The target is a KTSC domain-containing protein from Eubacteriales.

Target sequence: MISLNLTNVKDFMSHLLLSETFDNFYFIEGEIVTFNTFTIDGYIQKDFFDSDAELTEYSYWKNLREYCFSLIRGKRTPLSFRLVFSLSRENMERTVRKSTPSLNPDDVQGLYLNIRYDGSHLACVTGTSFKTFSLDKSLEHAWDDMVKKFLKQKKIEFEEE

Starting minibinder sequence: NPEVESMTISEVLGEILMWLMNNFGPDGAPSKKEAKKKLDKYLDRFSPKYQKKIKKAVKDYDPKDKDAFVDEMMIILRQIAKDN

The predicted pose of the binder on its target:
């Protein structure tokens, strides 16, 4: 787990809400605090769809960002927000096979990217979750390095905490 | 404008995005004149194609139908982001 200070807020907000940068991440959950607390659960409600619909477990960010924009939009900046992204199941499995081939992808709950705004500072916090207890930190370190490489590739400015 | 010239395109897009976020809330919206003044500051940073699209959005802007303007501007900004 690493915490990265996102030093260029304007640039990051354009990546978040305008660019395709995060489009193919799952959106797990979010909280946006303005005059009220708004919570968004990215878990797909399968009962809303016909049984034959091709569904993912979570919505992609590209499908929810306009709703998040509408909630953030207002006379004042939000007091805070947090957005929890993860790699899609397919991309997580590809990552595990490539970086930690001894690990069964089925034992991994997720590889998370936590975006947090506290009213002043914007941060990205990584997370790795297993379905069962694991002492091996190889995947966690690989994910932390991948996140830093991803941000650098997208030219998103950060400082390690 | 020297401040605008020192900004990256991503920073310019972020500035306009934050303006849309902070000024088109439930309590009101800028006048057409104010919107034109704000956006004119950045127009030279965009290709002629996008300058034309932004100018048309401002021309069509009605503060009583601010959501239509915000929706159109978000489409334009996303197109610019994709092209850069």
């Amino acid at each position: 787990m690493i915490s990265l200070n996102l030093t260029n807020v304007k640039d990051f907000m354009s990546h978040l809400l305008l660019s395709e940068t995060f489009d193919n991440f799952y959106f797990i959950e979010g909280e946006i605090v303005t005059f009220n607390t708004f919570t968004i659960d990215g878990y797909i409600q399968k009962d809303f769809f016909d049984s034959d619909a091709e569904l993912t477990e979570y919505s992609y960010w590209k499908n929810l960002r306009e709703y998040c924009f509408s909630l953030i939009r207002g006379k004042r900046t939000p007091l805070s927000f947090r957005l929890v992204f993860s790699l899609s199941r397919e991309n997580m499995e590809r990552t595990v096979r490539k970086s930690t081939p001894s690990l069964n992808p089925d034992d991994v709950q997720g590889l998370y990217l936590n975006i947090r705004y506290d009213g002043s500072h914007l941060a990205c916090v990584t997370g790795t979750s297993f379905k069962t207890f694991s002492l091996d930190k190889s995947l966690e370190h690989a994910w932390d390095d991948m996140v830093k490489k991803f941000l650098k590739q997208k030219k998103i400015e950060f400082e390690e905490e | 404008n020297p401040e605008v010239e020192s900004m990256t395109i991503s920073e310019v897009l972020g500035e306009i995005l934050m303006w849309l976020m902070n000024n088109f809330g439930p309590d009101g919206a800028p006048s057409k004149k104010e919107a034109k003044k704000k956006l004119d500051k950045y127009l030279d940073r965009f290709s002629p194609k996008y300058q034309k699209k932004i100018k048309k959005a401002v021309k069509d802007y009605d503060p009583k139908d601010k959501d239509a303007f915000v929706d159109e501007m978000m489409i334009i900004l996303r197109q610019i982001a994709k092209d850069n």

Every effect reported here rests on a computed assessment of a predicted structure, so neither structures nor outcomes were measured.

## Candidate 1: E15D

E15D was predicted to be beneficial relative to the starting design. In the binder's second helix, Glu15 had rested against target Lys10 and formed a salt bridge with it, and Asp15 did both with a side chain one carbon shorter. The only new feature was an unpromising one, as binder Glu11 came near the like-charged target Glu157. The contacts therefore did not explain the gain, although a less flexible acid may pay less to hold the same charge pair. Asp15 was carried forward.

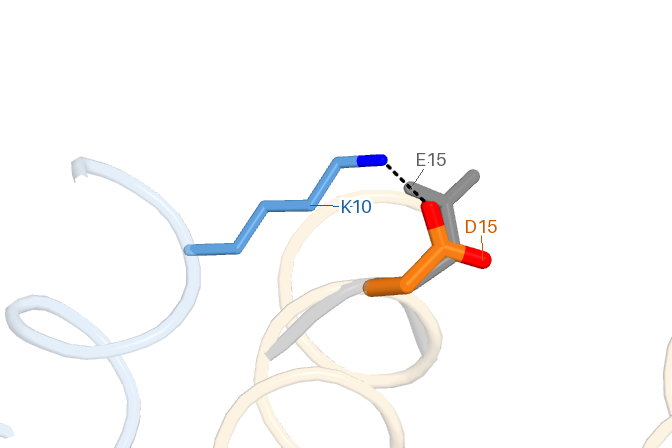
E15D beside target Lys10, with the old side chain in gray, the new one in orange and the target in blue. The close-ups each come from a single predicted structure, whose polar contacts are dashed; a bond that most other predictions lack is treated as absent in the text.

## Candidate 2: L13F

With L13F, the binder was predicted to bind far worse than the best design so far. Leu13, also in the second helix, had only grazed target Ser14 and Leu18. The phenylalanine variant could not be placed reliably on the target, leaving no contacts to interpret. A rigid ring may have been too bulky here, or may have disturbed the binder's own packing.

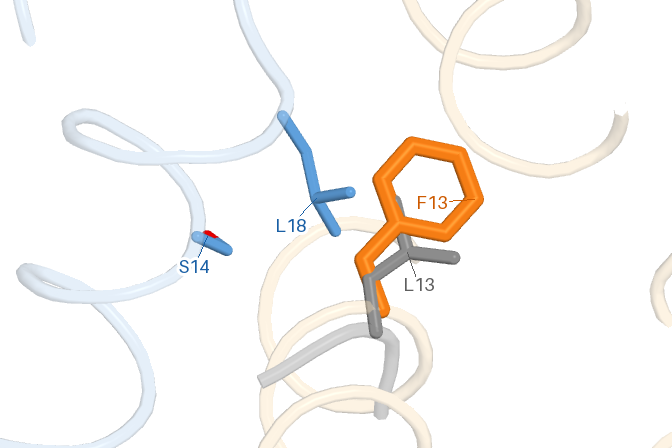
L13F with target Ser14 and Leu18.

## Candidate 3: D15M

D15M was computed to be unfavorable. Methionine still lay against target Lys10 but could not form the salt bridge, and binder Met18 lost its contact with that lysine as well. Since both acids had paired with Lys10, position 15 appeared to need a negative charge more than additional hydrophobic surface. Aspartate stayed.

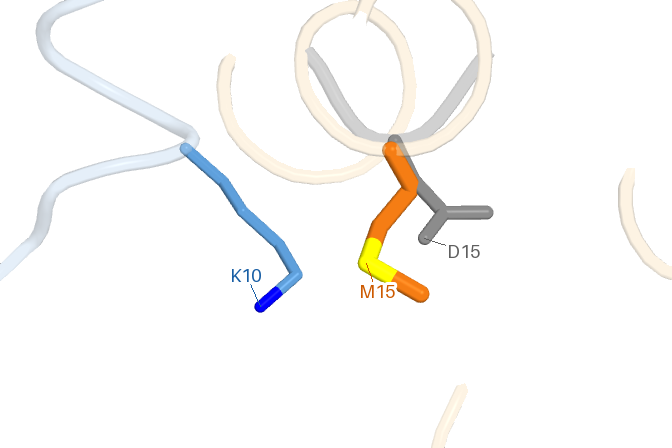
D15M next to target Lys10.

## Candidate 4: R78H/A81L

The pair R78H/A81L was expected to hurt badly. Both positions lie in the binder's fifth helix. Arg78 had hydrogen-bonded to the backbone of target Leu17, leaned on Leu18 and formed a salt bridge with Glu66, despite the nearby positive charge of Arg65. Ala81 had sat against target Leu18 and Ser19.

The variant had no dependable predicted binding mode. Histidine lacks arginine's reach and is mostly uncharged, while leucine could crowd a space suited to a methyl group, so either substitution might have been responsible.

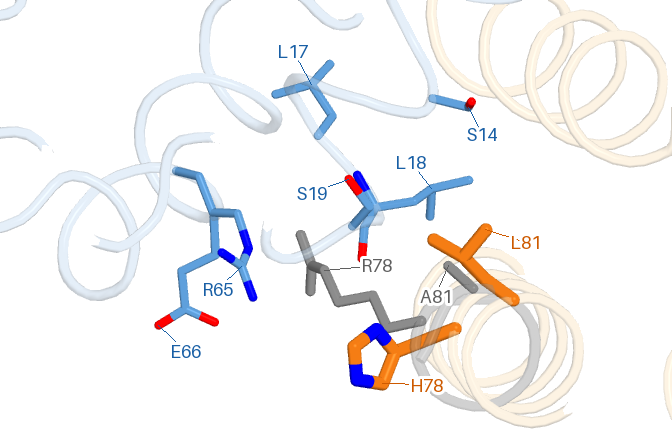
R78H/A81L with target Ser14, Leu17, Leu18, Ser19, Arg65 and Glu66.

## Candidate 5: F24Y/V70F

F24Y/V70F was inferior by the score to the best design so far. Binder loop residue 24 kept its backbone hydrogen bond to target Arg73, and Phe70 in the fifth helix touched target Phe69 and Arg73 just as valine had. The losses lay elsewhere: binder Met21 left target Met13, and binder Met74 left target Leu18. The added bulk may have loosened the neighboring hydrophobic packing, though the effects of the two substitutions could not be separated.

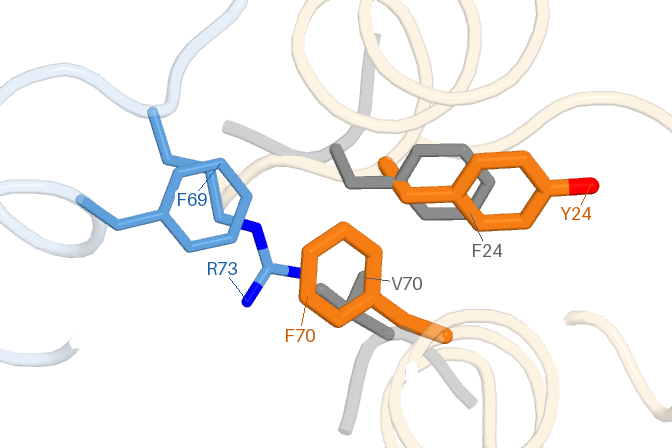
F24Y/V70F with target Phe69 and Arg73.

## Candidate 6: A81G

On its own, A81G was predicted to be deleterious. Alanine's methyl group had fitted against target Leu18 and Ser19, whereas glycine only brushed Ser19. A new contact between binder Lys82 and target Glu20 did not compensate. The cost plausibly came from lost packing and from glycine's poor ability to stabilize a helix.

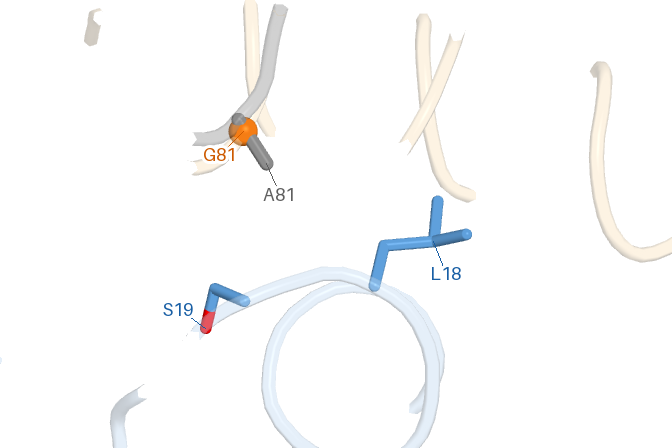
A81G beside target Leu18 and Ser19.

## Candidate 7: F24W/R78Y

Combining F24W with R78Y was computed to be strongly unfavorable. Trp24 retained the backbone hydrogen bond to target Arg73 and added a main-chain bond to Gly74. Tyr78 still covered target Leu18 but lacked arginine's bond to the Leu17 backbone and its salt bridge with Glu66.

New contacts from binder Met18 to target Met13 and from binder Asn22 to target Thr77 did not rescue the design. The missing polar interactions at position 78 were a likely cause, but a penalty from tryptophan could not be excluded.

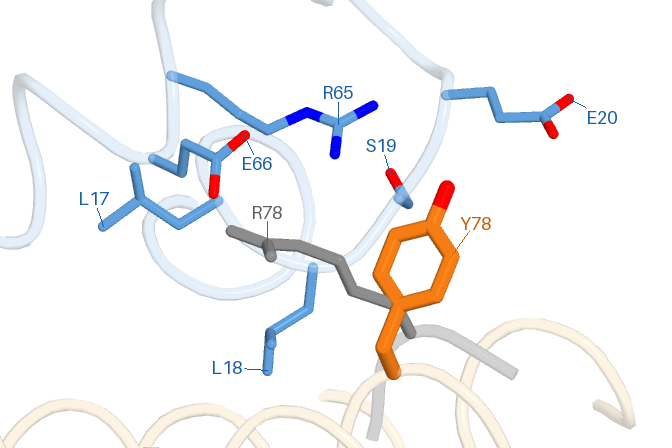
R78Y with target Leu17, Leu18, Ser19, Glu20, Arg65 and Glu66.

## Candidate 8: D65N

D65N was predicted to be essentially neutral. This binder loop position made no consistent contact with the target as either aspartate or asparagine, which fitted the indifference to its charge. The substitution was not retained, and the E15D variant remained the best design so far.

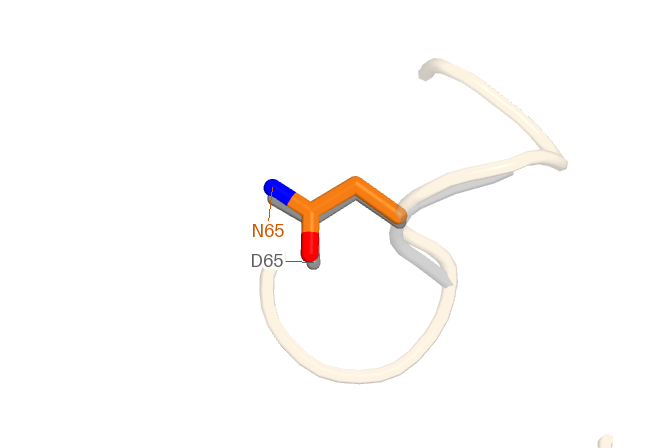
D65N, with no target residue close enough to be drawn.

## Candidate 9: L20F/L77V

A large drop in predicted binding followed L20F/L77V. In the binder's second helix, Leu20 had made only glancing contact with target Arg73, and Phe20 settled against target Phe69. Binder Met21 meanwhile lost Phe69, although binder Asn22 gained a hydrogen bond to the backbone of target Thr77. In the fifth helix, Val77 still reached target Leu18.

The new ring may have displaced a better-fitting methionine. Valine, which is shorter than leucine and branches next to the backbone, may also have suited the helix poorly. Neither explanation was tested alone.

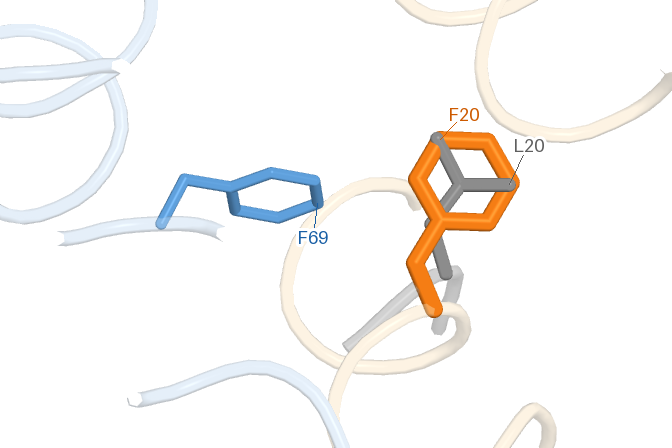
L20F next to target Phe69.

## Candidate 10: S6R/G28T

S6R/G28T was expected to help greatly. Position 6, in the binder's first helix, had no persistent target contact before or after. In the loop following the second helix, Gly28 had made none either, but Thr28 lay against target Lys75, a contact that binder Asp27 gave up. Binder Asn22 also gained a hydrogen bond to the backbone of target Thr77.

Threonine may have steadied the binder's loop against the target's, but these modest changes did not clearly account for so large a gain, and an indirect contribution from Arg6 remained possible. Both substitutions joined Asp15 in the best design so far.

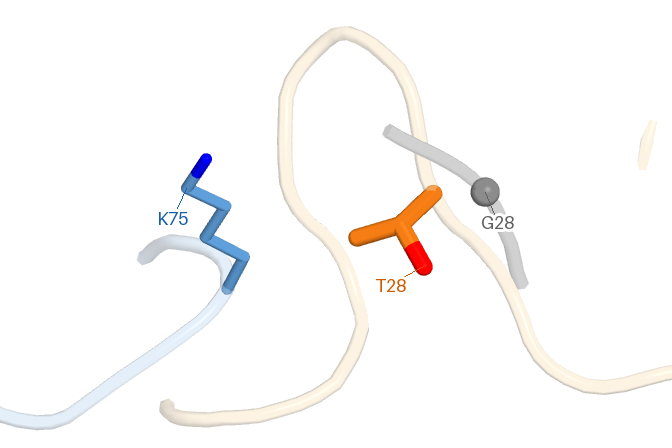
G28T beside target Lys75.

## Candidate 11: D67Y/R78V

By the score, D67Y/R78V was far inferior. Asp67, in the binder's fifth helix, had formed a salt bridge with target Arg73, whereas tyrosine found no stable partner. Binder Asp71 took over that charge pairing, but binder Phe24 and Val70 both lost their contacts with Arg73. Val78 kept only the packing on target Leu18, without the bonds to Leu17 and Glu66.

As with Tyr78, covering Leu18 seemed insufficient to replace the arginine. With two polar anchors altered together, however, the loss could not be assigned to one.

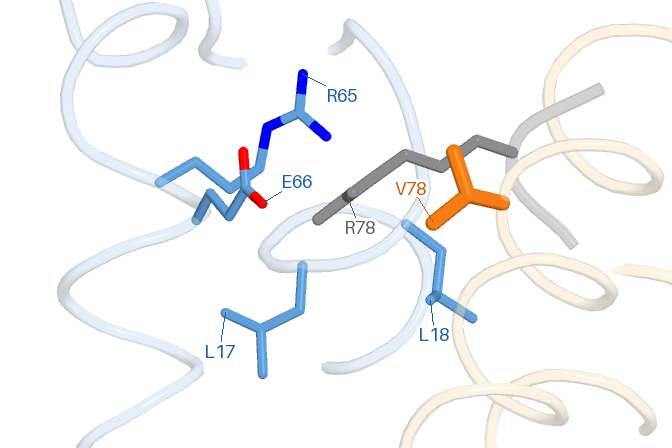
R78V with target Leu17, Leu18, Arg65 and Glu66.

## Candidate 12: S10N/K37E

The S10N/K37E variant was predicted to bind better than the best design so far. Ser10, in the binder's second helix, had hydrogen-bonded to target Asp11. Asn10 bonded to both the side chain and backbone of Asp11, and also to Ser14 and His15. Position 37, in the third helix, had no lasting target contact with either charge.

Elsewhere, binder Met18 gained contact with target Met13, and binder Asn22 formed a main-chain bond with target Arg76. An amide can both donate and accept hydrogen bonds, making Asn10 a plausible source of the gain, though it was not separated from Glu37. Both were carried forward.

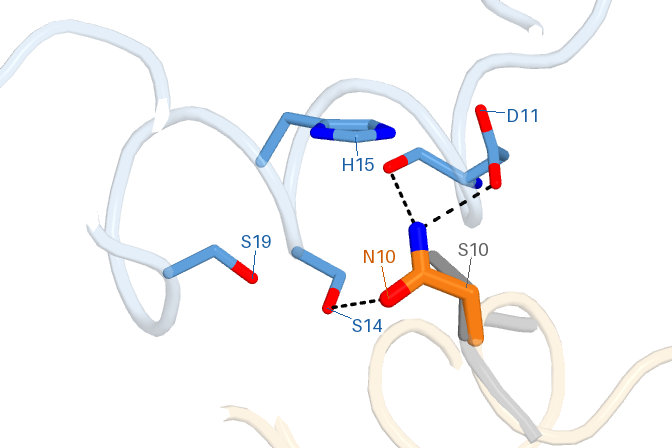
S10N among target Asp11, Ser14, His15 and Ser19.

## Candidate 13: E11D/L77I

E11D/L77I was predicted to be severely deleterious. Glu11, in the binder's second helix, had packed against and hydrogen-bonded to target Asn8. The shorter Asp11 made no regular target contact, and neighboring Asn10 lost its bonds to target Asp11 and Ser14. Ile77 continued to touch target Leu18.

Glutamate's reach probably helped to hold this polar patch together, even at the price of lying near target Glu157. Isoleucine shares valine's branching next to the backbone, however, and could also have contributed.

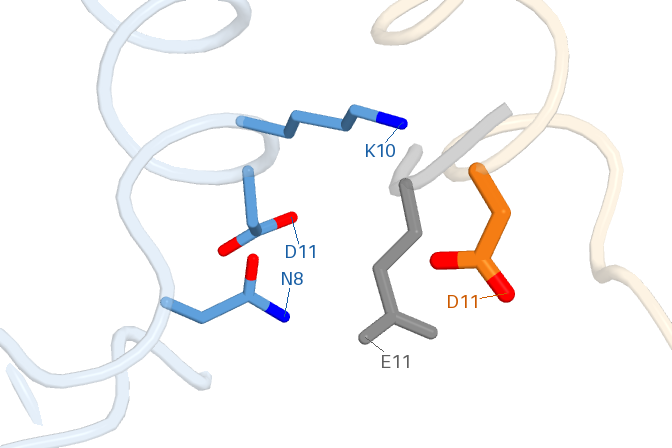
E11D with target Asn8, Lys10 and Asp11.

## Candidate 14: N10Y

The single substitution N10Y was expected to hurt. Tyr10 lay across target Ser14, His15 and Ser19 and made a backbone hydrogen bond to Ser14, but asparagine's side-chain bonding network disappeared. Binder Gly14 gained a backbone bond to target Ser14, and binder Ala81 touched target Ser19, while the binder's Met18 and Asn22 lost their respective contact with target Met13 and main-chain bond to target Arg76. This polar patch seemed to reward well-placed hydrogen bonds over broad aromatic coverage.

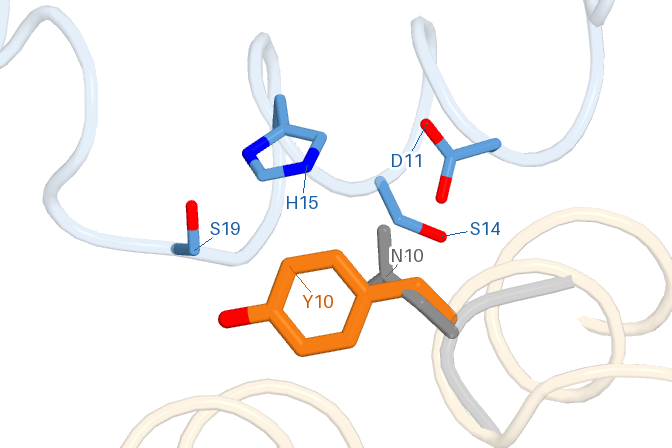
N10Y with target Asp11, Ser14, His15 and Ser19.

## Candidate 15: G25S

G25S was computed to be highly unfavorable. Binder loop residue Gly25 had only skimmed target Gly74 and Lys75, and serine pressed against both. However, binder Asn22 lost its packing and main-chain bond with target Arg76, and binder Asn23 lost its main-chain bond with target Gly74. Glycine probably permitted a close approach or backbone shape that even a small side chain disrupted.

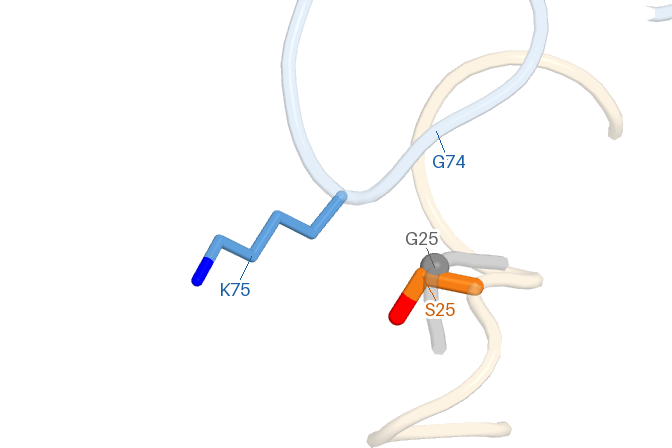
G25S against target Gly74 and Lys75.

## What the predictions favor

The best design overall was candidate 12, carrying S6R/S10N/E15D/G28T/K37E. It was predicted to bind far better than the starting design, with a confidently modelled interface.

Final sequence: NPEVERMTINEVLGDILMWLMNNFGPDTAPSKKEAKEKLDKYLDRFSPKYQKKIKKAVKDYDPKDKDAFVDEMMIILRQIAKDN

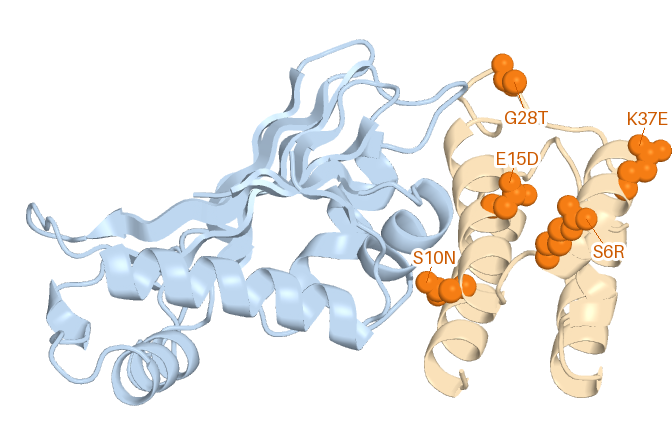
The final complex, with the target in pale blue, the binder in pale orange and side chains that differ from the start as orange spheres.

The predictions favored a hydrophobic center built from aliphatic side chains. Binder Leu17, Met18 and Met21 covered the target patch around Val9, Met13, Leu17, Leu18, Phe69 and Ile72, though these binder positions were never varied. From the fifth helix, Val70 and Met74 met target Phe69, while Met74, Leu77 and the small Ala81 met target Leu18.

Around that center, the favored side chains were polar and of suitable length: an amide at binder position 10 for target Asp11, Ser14 and His15, glutamate at 11 for target Asn8, and a short acid at 15 for target Lys10. The best design also kept Asp67 for target Arg73 and Arg78 for the target Leu17 backbone, although both were replaced only in paired substitutions. Binder residues 22 to 24 bonded to the target loop from Arg73 to Thr77, largely through backbone atoms, an arrangement that appeared to need Gly25. Arg6 and Thr28 were favored as a pair.

The predictions argued against aromatic rings at binder positions 10 and 13, an uncharged residue at 15, a side chain at 25 and glycine at 81. On the weaker evidence of paired substitutions, they also discouraged new rings at 20 and 70, larger ones at 24, shortening Glu11, enlarging Ala81, and valine or isoleucine at 77. A new contact was a poor trade whenever it came at the expense of the hydrogen bonds and packing already in place.